The target, an ECF-subfamily RNA polymerase sigma-70 factor from Rubritalea (possibly just one domain): MNQPQPTPEDSSTNPVPETFDQLLAQEQEFLRLLIRTIGVSPSDANDVLQEANIYLINNASQFELGTNFRAWASKVVRYRCLQYFRDQKRRPMINLSEQAIDLITEEVCEQYEETERQLRKLNHCIGKLPEEHAEMLKANYHDGMSLKDFAKIHKKSHMAVRKTMSRVRHALKECIEKL

The starting design, a 65-residue minibinder: MRFSDDDEDIVALMRAIMVLIRKGIPYKDIRDFIKENPDNEDIYKYLVNFLDLFYGFYRLFFRIL

The predicted pose of the binder on its target:
């Protein structure tokens, strides 16, 4: 109890969660990923997530703001998934032991957190790019537009766009490595 | 509670899939790896679902860098 843990209020990042509801909303994609990875069928995943959400909301007073919300919510989700496996009316994708679920949950959480750290670095570095370069990245990686189509739409040569992307990727790699 | 033989194989294959994704191995080659390993259709479907979830999650990062 003598070692304080970092809190959302200490990180001072954008966006800053203001309420329990905002924290829960921000974690929905992670919780859904966890539920599906544990082996809950795609057809049941949203129902299991909703069941977990109801429990988290009804027990919000047990969560202390400024502590690790994801860790707390993950425990609730894990518990609900175990109940799902015990429910003989439901059909998981496969039957996993409690020990396998624990190992899978730990691995998923660790990989998600590491990827989030790398994505935060990447987003920080993208924020330093000229607007036109950031737009090109978004079109290509986020919206799935090919560099050839991007060049056509913006009336540029395909080769020029490829050279620009290569320089942008190099600059991003250097920026991330300095962080 | 104890691992079954299937559980140990599933966890090992999931870890292998995560390594292949991180190394930038193309989606098709990872899917082919899964197809050649499990004999059980339910395990195969589960592992392909796992690949789809994590490949999409990691793709943006690895494609940019």
């Amino acid at each position: 109890m003598n070692q304080p843990q970092p809190t959302p209020e200490d990180s001072s990042t954008n966006p800053v969660p203001e309420t329990f509801d905002q924290l829960l909303a921000q974690e929905q994609e992670f919780l859904r990923l966890l539920i599906r990875t544990i082996g809950v069928s795609p057809s049941d995943a949203n129902d299991v997530l909703q069941e977990a959400n109801i429990y988290l909301i009804n027990n919000a007073s047990q969560f202390e703001l400024g502590t690790n919300f994801r860790a707390w919510a993950s425990k609730v989700v894990r518990y609900r998934c175990l109940q799902y496996f015990r429910d003989q009316k439901r059909r998981p994708m496969i039957n996993l032991s409690e020990q396998a679920i624990d190992l899978i949950t730990e691995e998923v959480c660790e990989q998600y957190e590491e990827t989030e750290r790398q994505l935060r670095k990447l987003n920080h570095c993208i924020g330093k790019l000229p607007e036109e370069h950031a737009e090109m990245l978004k079109a290509n990686y986020h919206d799935g537009m090919s560099l050839k189509d991007f060049a056509k739409i913006h009336k540029k040569s395909h080769m020029a766009v490829r050279k620009t992307m290569s320089r942008v990727r190099h600059a991003l790699k250097e920026c991330i490595e300095k962080l | 509670m104890r691992f079954s033989d299937d559980d140990e194989d599933i966890v090992a294959l999931m870890r292998a899939i995560m390594v292949l994704i991180r190394k930038g191995i193309p989606y098709k080659d990872i899917r082919d790896f899964i197809k050649e390993n499990p004999d059980n259709e339910d395990i195969y479907k589960y592992l392909v679902n796992f690949l789809d979830l994590f490949y999409g999650f990691y793709r943006l990062f690895f494609r940019i860098l």

The site was largely helical. Binder helix 1 lay along the target's Ala100, Ile104 and Glu107, while binder helix 3 ran from the target's Leu33, Arg36 and Thr37, past Tyr112 and Thr115, to a hydrophobic patch around Leu122, Tyr141 and Ile176. All structures and binding effects here were computed rather than measured, and could be mistaken.

## Mutant 1

The predicted effect of N49H, L60F and L65R on binding was neutral, so the starting design remained the current lead. His49 kept a hydrogen bond to target Arg36, now through that residue's backbone. Phe60 gained packing against target Leu122 and Tyr141, while Arg65 gave up the leucine's contacts with target Leu172, Lys173 and Ile176. Gain and loss may have cancelled.

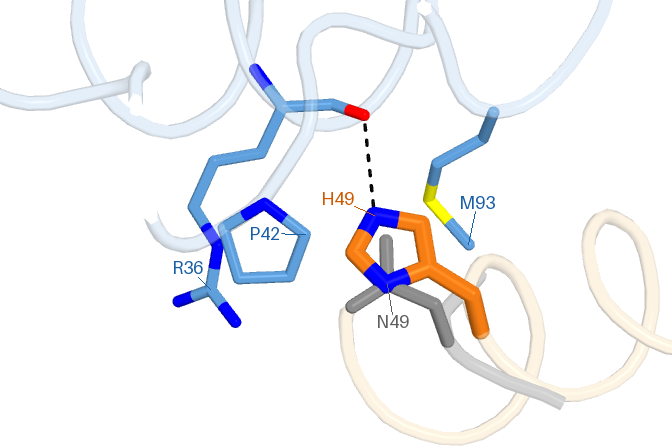
N49H beside target Arg36, Pro42 and Met93, with the old side chain gray, the new one orange and the target's residues blue. These views use one predicted model apiece and draw its polar contacts as dashes; only those that persist from model to model count as bonds in the text.

## Mutant 2

With V11I and Y58M, binding was likely to be better, and this mutant became the current lead. Val11 had reached only target Ala100; isoleucine, one carbon larger, also reached Leu103 and Ile104. Met58 lost the tyrosine's hydrogen bond to target Gln111 and only grazed Thr115. The wider hydrophobic contact at position 11 plausibly explained the gain, though neither swap was tested alone.

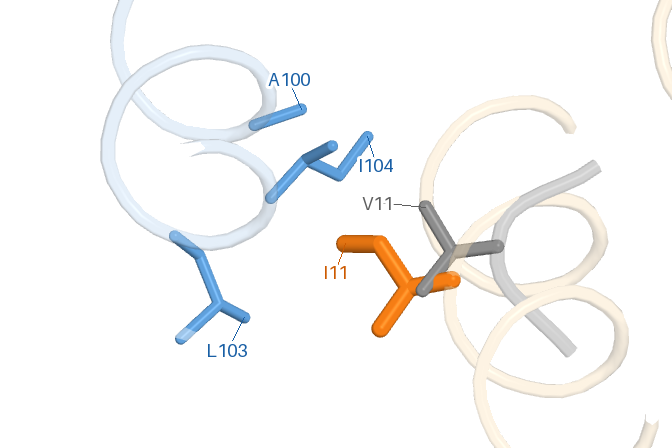
V11I among target Ala100, Leu103 and Ile104.

## Mutant 3

Built from the current lead, the D7G and I11L mutant was the weaker predicted binder. Glycine lost the aspartate's hydrogen bond to target Ser97 and may have loosened helix 1. Leu11, branched differently from isoleucine, traded target Ala100 and Ile104 for Glu107.

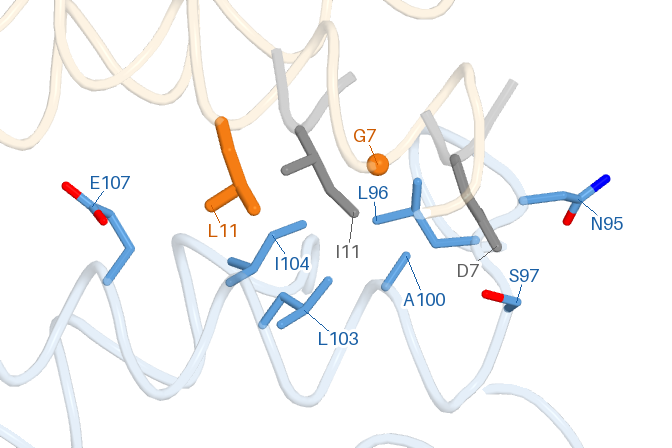
I11L and D7G near target Ser97, Ala100, Leu103, Ile104 and Glu107.

## Mutant 4

F57L with L65I was computed to be neutral for binding. Leu57 rested against target Tyr112 and Thr115 as phenylalanine had, suggesting that the ring was dispensable. Ile65 added contacts with target Lys173 and Ile176, but binder Ile64 lost its backbone hydrogen bond to target Arg169.

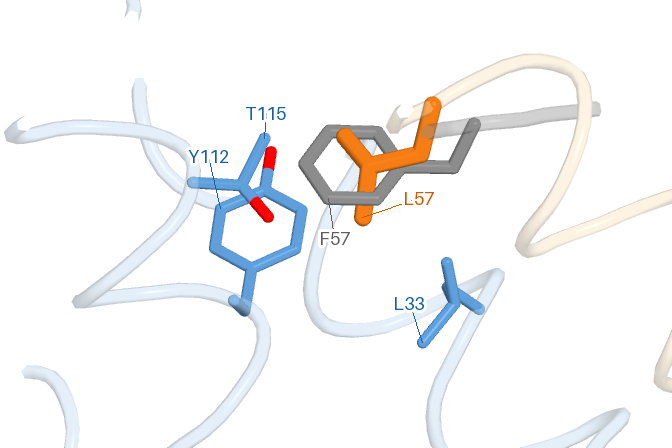
F57L beside target Leu33, Tyr112 and Thr115.

## Mutant 5

Once M14L and R15Q were made, binding was expected to be poorer. Leu14 still met target Ile104, but uncharged Gln15 could not keep the arginine's salt bridge to target Glu107. The missing charge pair was a likely cause, although binder Ile11 also slipped off target Ile104.

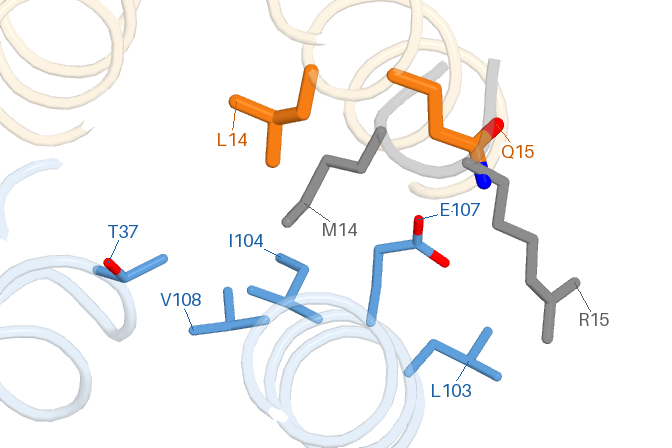
M14L and R15Q near target Leu103, Ile104 and Glu107.

## Mutant 6

The F57H and F61D mutant was modelled as neither stronger nor weaker than the current lead. His57 preserved the contacts with target Tyr112 and Thr115, while Asp61 left target Gln118 and Leu119 for Tyr141. The contacts did not explain why a charge was tolerated in such hydrophobic surroundings.

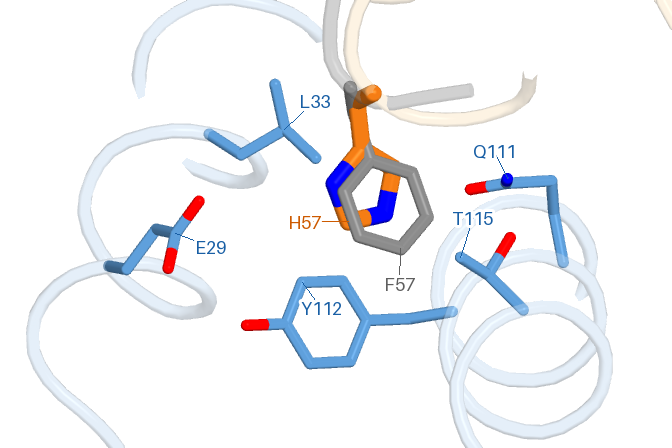
F57H with target Glu29, Leu33, Tyr112 and Thr115.

## Mutant 7

Together, K45I, F57R and R59K were unfavorable for predicted binding. Arg57 formed a salt bridge to target Glu29 and a hydrogen bond to Thr115, while binder Ile45 and Lys59 made no lasting contact. Farther away, the binder's N-terminal region lost packing against target Leu96 and Ala100. The new contacts at position 57 did not account for the decline.

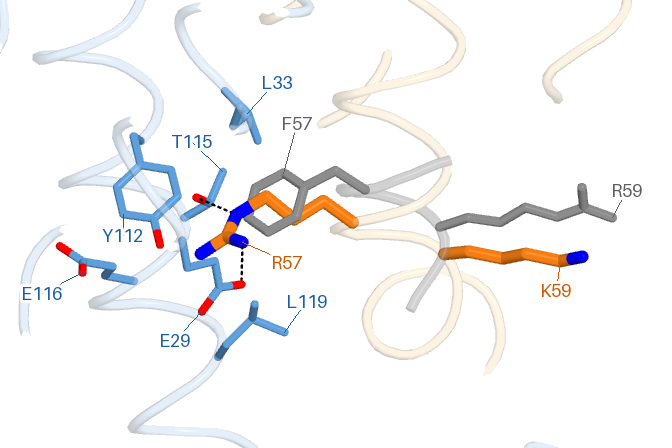
F57R and R59K, with target Glu29, Tyr112, Thr115 and Leu119.

## Mutant 8

With M14F and R15E, binding was likely to be far poorer. The mutant could not be placed reliably on the target, so only the old contacts offered clues. Glu15 would have set a negative charge beside target Glu107, the arginine's former partner, and rigid Phe14 may have crowded target Ile104.

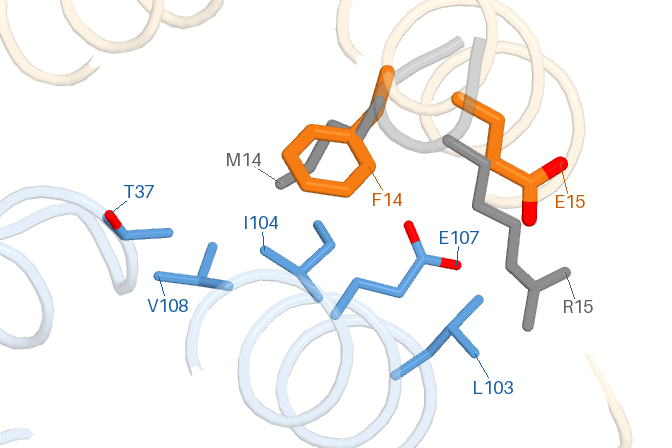
M14F and R15E near target Ile104, Glu107 and Val108.

## Mutant 9

Adding F3M and I64Q to the current lead gave a binder of similar predicted strength. Met3 retained target Gln99 and Leu103 but not Ala100. Gln64 let go of target Leu122, Tyr141 and Arg169, suggesting that these contacts near the binder's end were not essential.

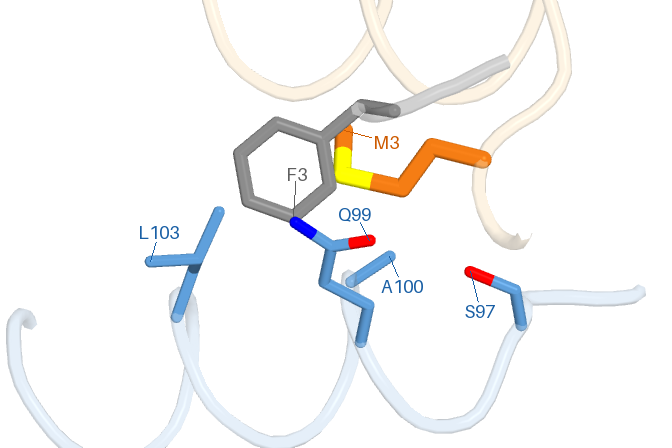
F3M beside target Gln99, Ala100 and Leu103.

## Mutant 10

The computed effect of R15Y with I43A was strongly unfavorable for binding, and no trustworthy arrangement of the complex emerged. Tyrosine could not replace the salt bridge to target Glu107, and alanine removed most of a side chain that had leaned on target Ile94. Either loss could have mattered.

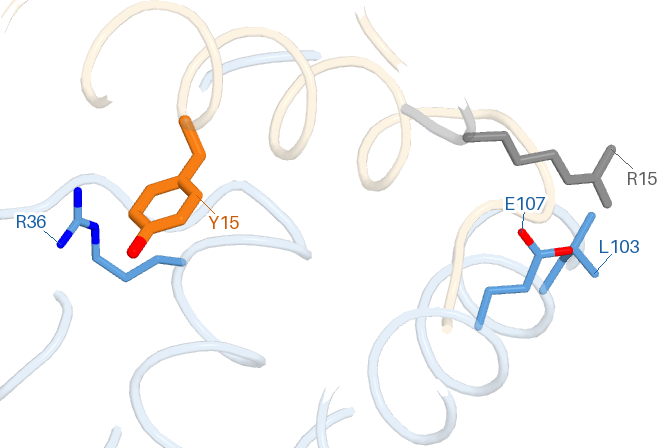
R15Y laid onto the earlier design's pose, with target Arg36, Leu103 and Glu107.

## Mutant 11

After F57R, F61W and R63Y, binding was expected to be better, and all three swaps joined the current lead. Arg57 again bonded to target Glu29 and Thr115. The larger Trp61 ring reached target Leu122 and Ile176, Tyr63 lay against target Tyr141 and Arg169, and binder Met58 settled onto target Thr115, Gln118 and Leu119. Since F57R had also appeared in mutant 7, its companions probably made the difference, here perhaps by covering more hydrophobic surface.

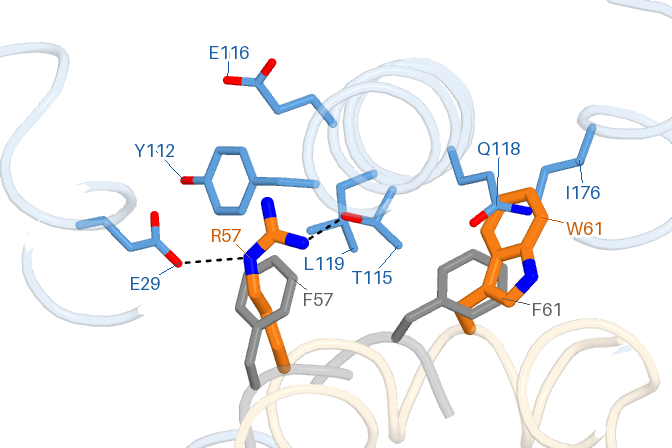
F57R and F61W among target Glu29, Tyr112, Thr115, Gln118 and Ile176.

## Mutant 12

The L53G, R57M and I64R mutant was predicted to bind about as well as the current lead. Gly53 only brushed target Arg36, Met57 touched target Glu29 and Tyr112 without the arginine's polar bonds, and Arg64 left the interface. The binder shifted, and new helix 1 contacts with target Val108 and Gln111 may have compensated.

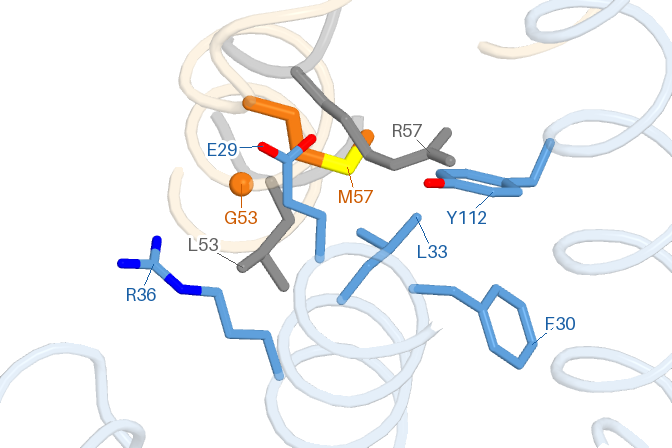
R57M and L53G near target Glu29, Leu33, Arg36 and Tyr112, with the old binder laid onto the new pose.

## Mutant 13

R22Y, F50L and L53R were highly unfavorable for predicted binding, leaving the binder's placement uncertain. Previously, binder Arg22 had skimmed target Gln111, Phe50 had covered target Thr37, and Leu53 had met target Arg36. An arginine at position 53 might have repelled Arg36, but the three effects could not be separated.

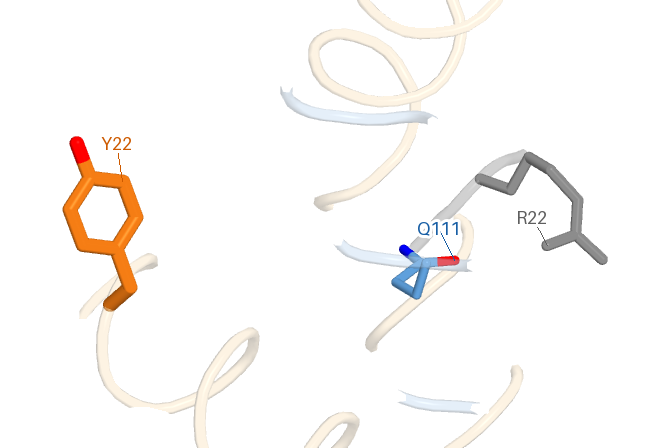
R22Y laid onto the earlier design's pose, beside target Gln111.

## Mutant 14

With Y46V and L60P in place, binding was likely to be better, and this mutant became the current lead. Tyr46 had hydrogen-bonded to the backbone of target Thr37; the smaller valine met target Ile104 instead. Pro60 kept target Tyr141 and exchanged Leu122 and Leu137 for Leu119. Helix 1 also gained contacts with target Leu103, Ile104 and Glu107. Proline usually disturbs a helix, so the benefit may have come from a reseating of the binder.

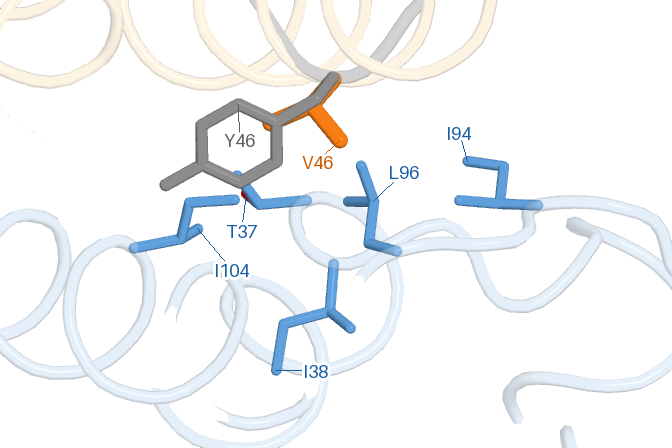
Y46V near target Thr37, Ile94 and Ile104, with the old binder laid onto the new pose.

## Mutant 15

Made from the current lead, the I10L, M18I and I43L mutant was a far weaker binder in the prediction. Leu10 and Ile18 kept target Ile104 and Gln111, respectively, but Leu43 nearly lost target Leu96. Binder Arg22 also lost its hydrogen bond to target Gln111. These modest changes did not fully explain so large a drop.

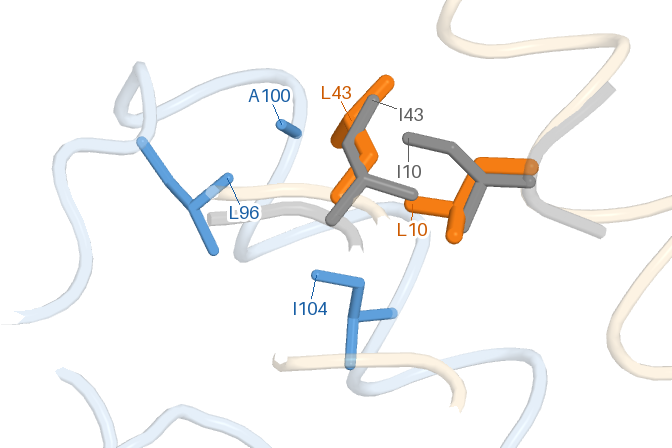
I10L and I43L with target Leu96, Ala100 and Ile104.

## Mutant 16

The modelled effect of A16E with R22N on binding was neutral. Binder position 16 stayed clear of the target. The shorter Asn22 lost the arginine's hydrogen bonds to target Gln111 and Gln118, which perhaps contributed little because water could satisfy the same groups.

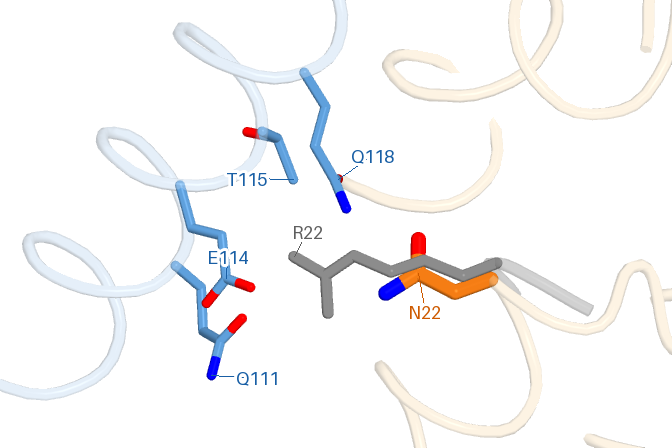
R22N near target Gln111, Glu114, Thr115 and Gln118.

## Mutant 17

With I10L and L53Q, binding was likely to be comparable, and the current lead stood. Leu10 still met target Ile104, while Gln53 kept target Leu33 and Arg36 but lost Thr37. The tolerance of I10L here pointed toward M18I, I43L or the combination as the trouble in mutant 15.

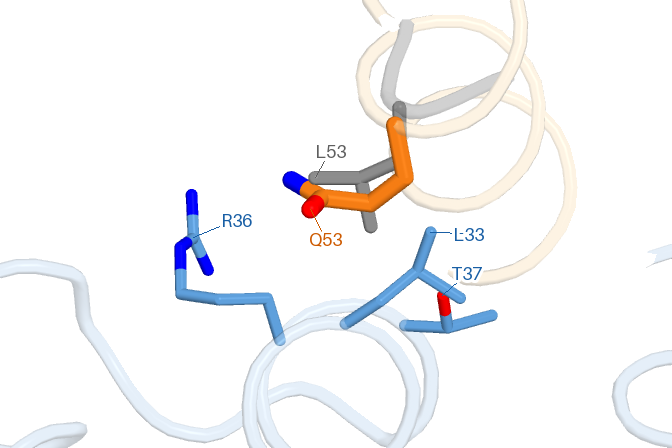
L53Q beside target Leu33, Arg36 and Thr37.

## The overall best design

Mutant 14 finished on top, carrying V11I, Y46V, F57R, Y58M, L60P, F61W and R63Y. It was predicted to bind far better than the start, with a confidently modelled interface.

Its sequence: MRFSDDDEDIIALMRAIMVLIRKGIPYKDIRDFIKENPDNEDIYKVLVNFLDLFYGRMRPWFYIL

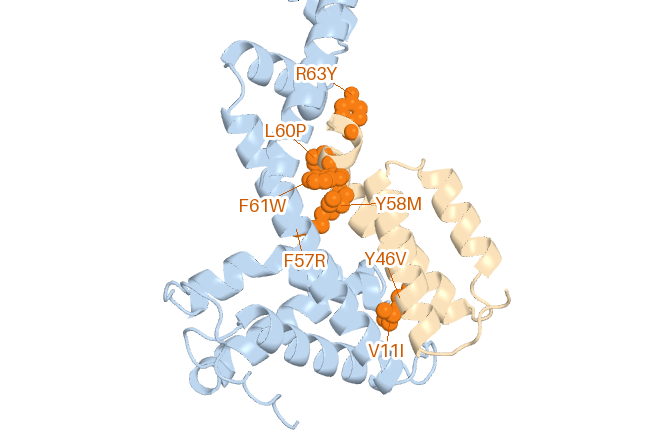
The whole final complex, with the target pale blue, the binder pale orange and side chains that differ from the start as orange spheres.

## What the predictions favored

On binder helix 1, the predictions favored hydrophobic side chains at positions 10, 11 and 14 against target Leu103 and Ile104, with isoleucine at 11, and Arg15 paired with target Glu107. Every mutant that removed Arg15 fared worse, although each carried a second swap.

On helix 3, the best design placed Ile43 on target Leu96, a compact Val46 on target Ile104, and Phe50 and Phe54 across target Leu33, Thr37 and Val108. Its Met58, Pro60, Trp61 and Tyr63 covered the target's patch around Leu119, Leu122, Tyr141 and Ile176 with nonpolar and aromatic surface. Binder position 57 accepted varied side chains that reached target Tyr112, and its salt bridge to Glu29 was absent from the final model. Positions 64 and 65 were also forgiving.

The predictions argued most consistently against removing or reversing the charge at binder position 15. More tentatively, since the swaps came in groups, they discouraged glycine at 7, arginine at 53, and replacing Met14, Met18, Ile43 or Phe50, even with another hydrophobic residue.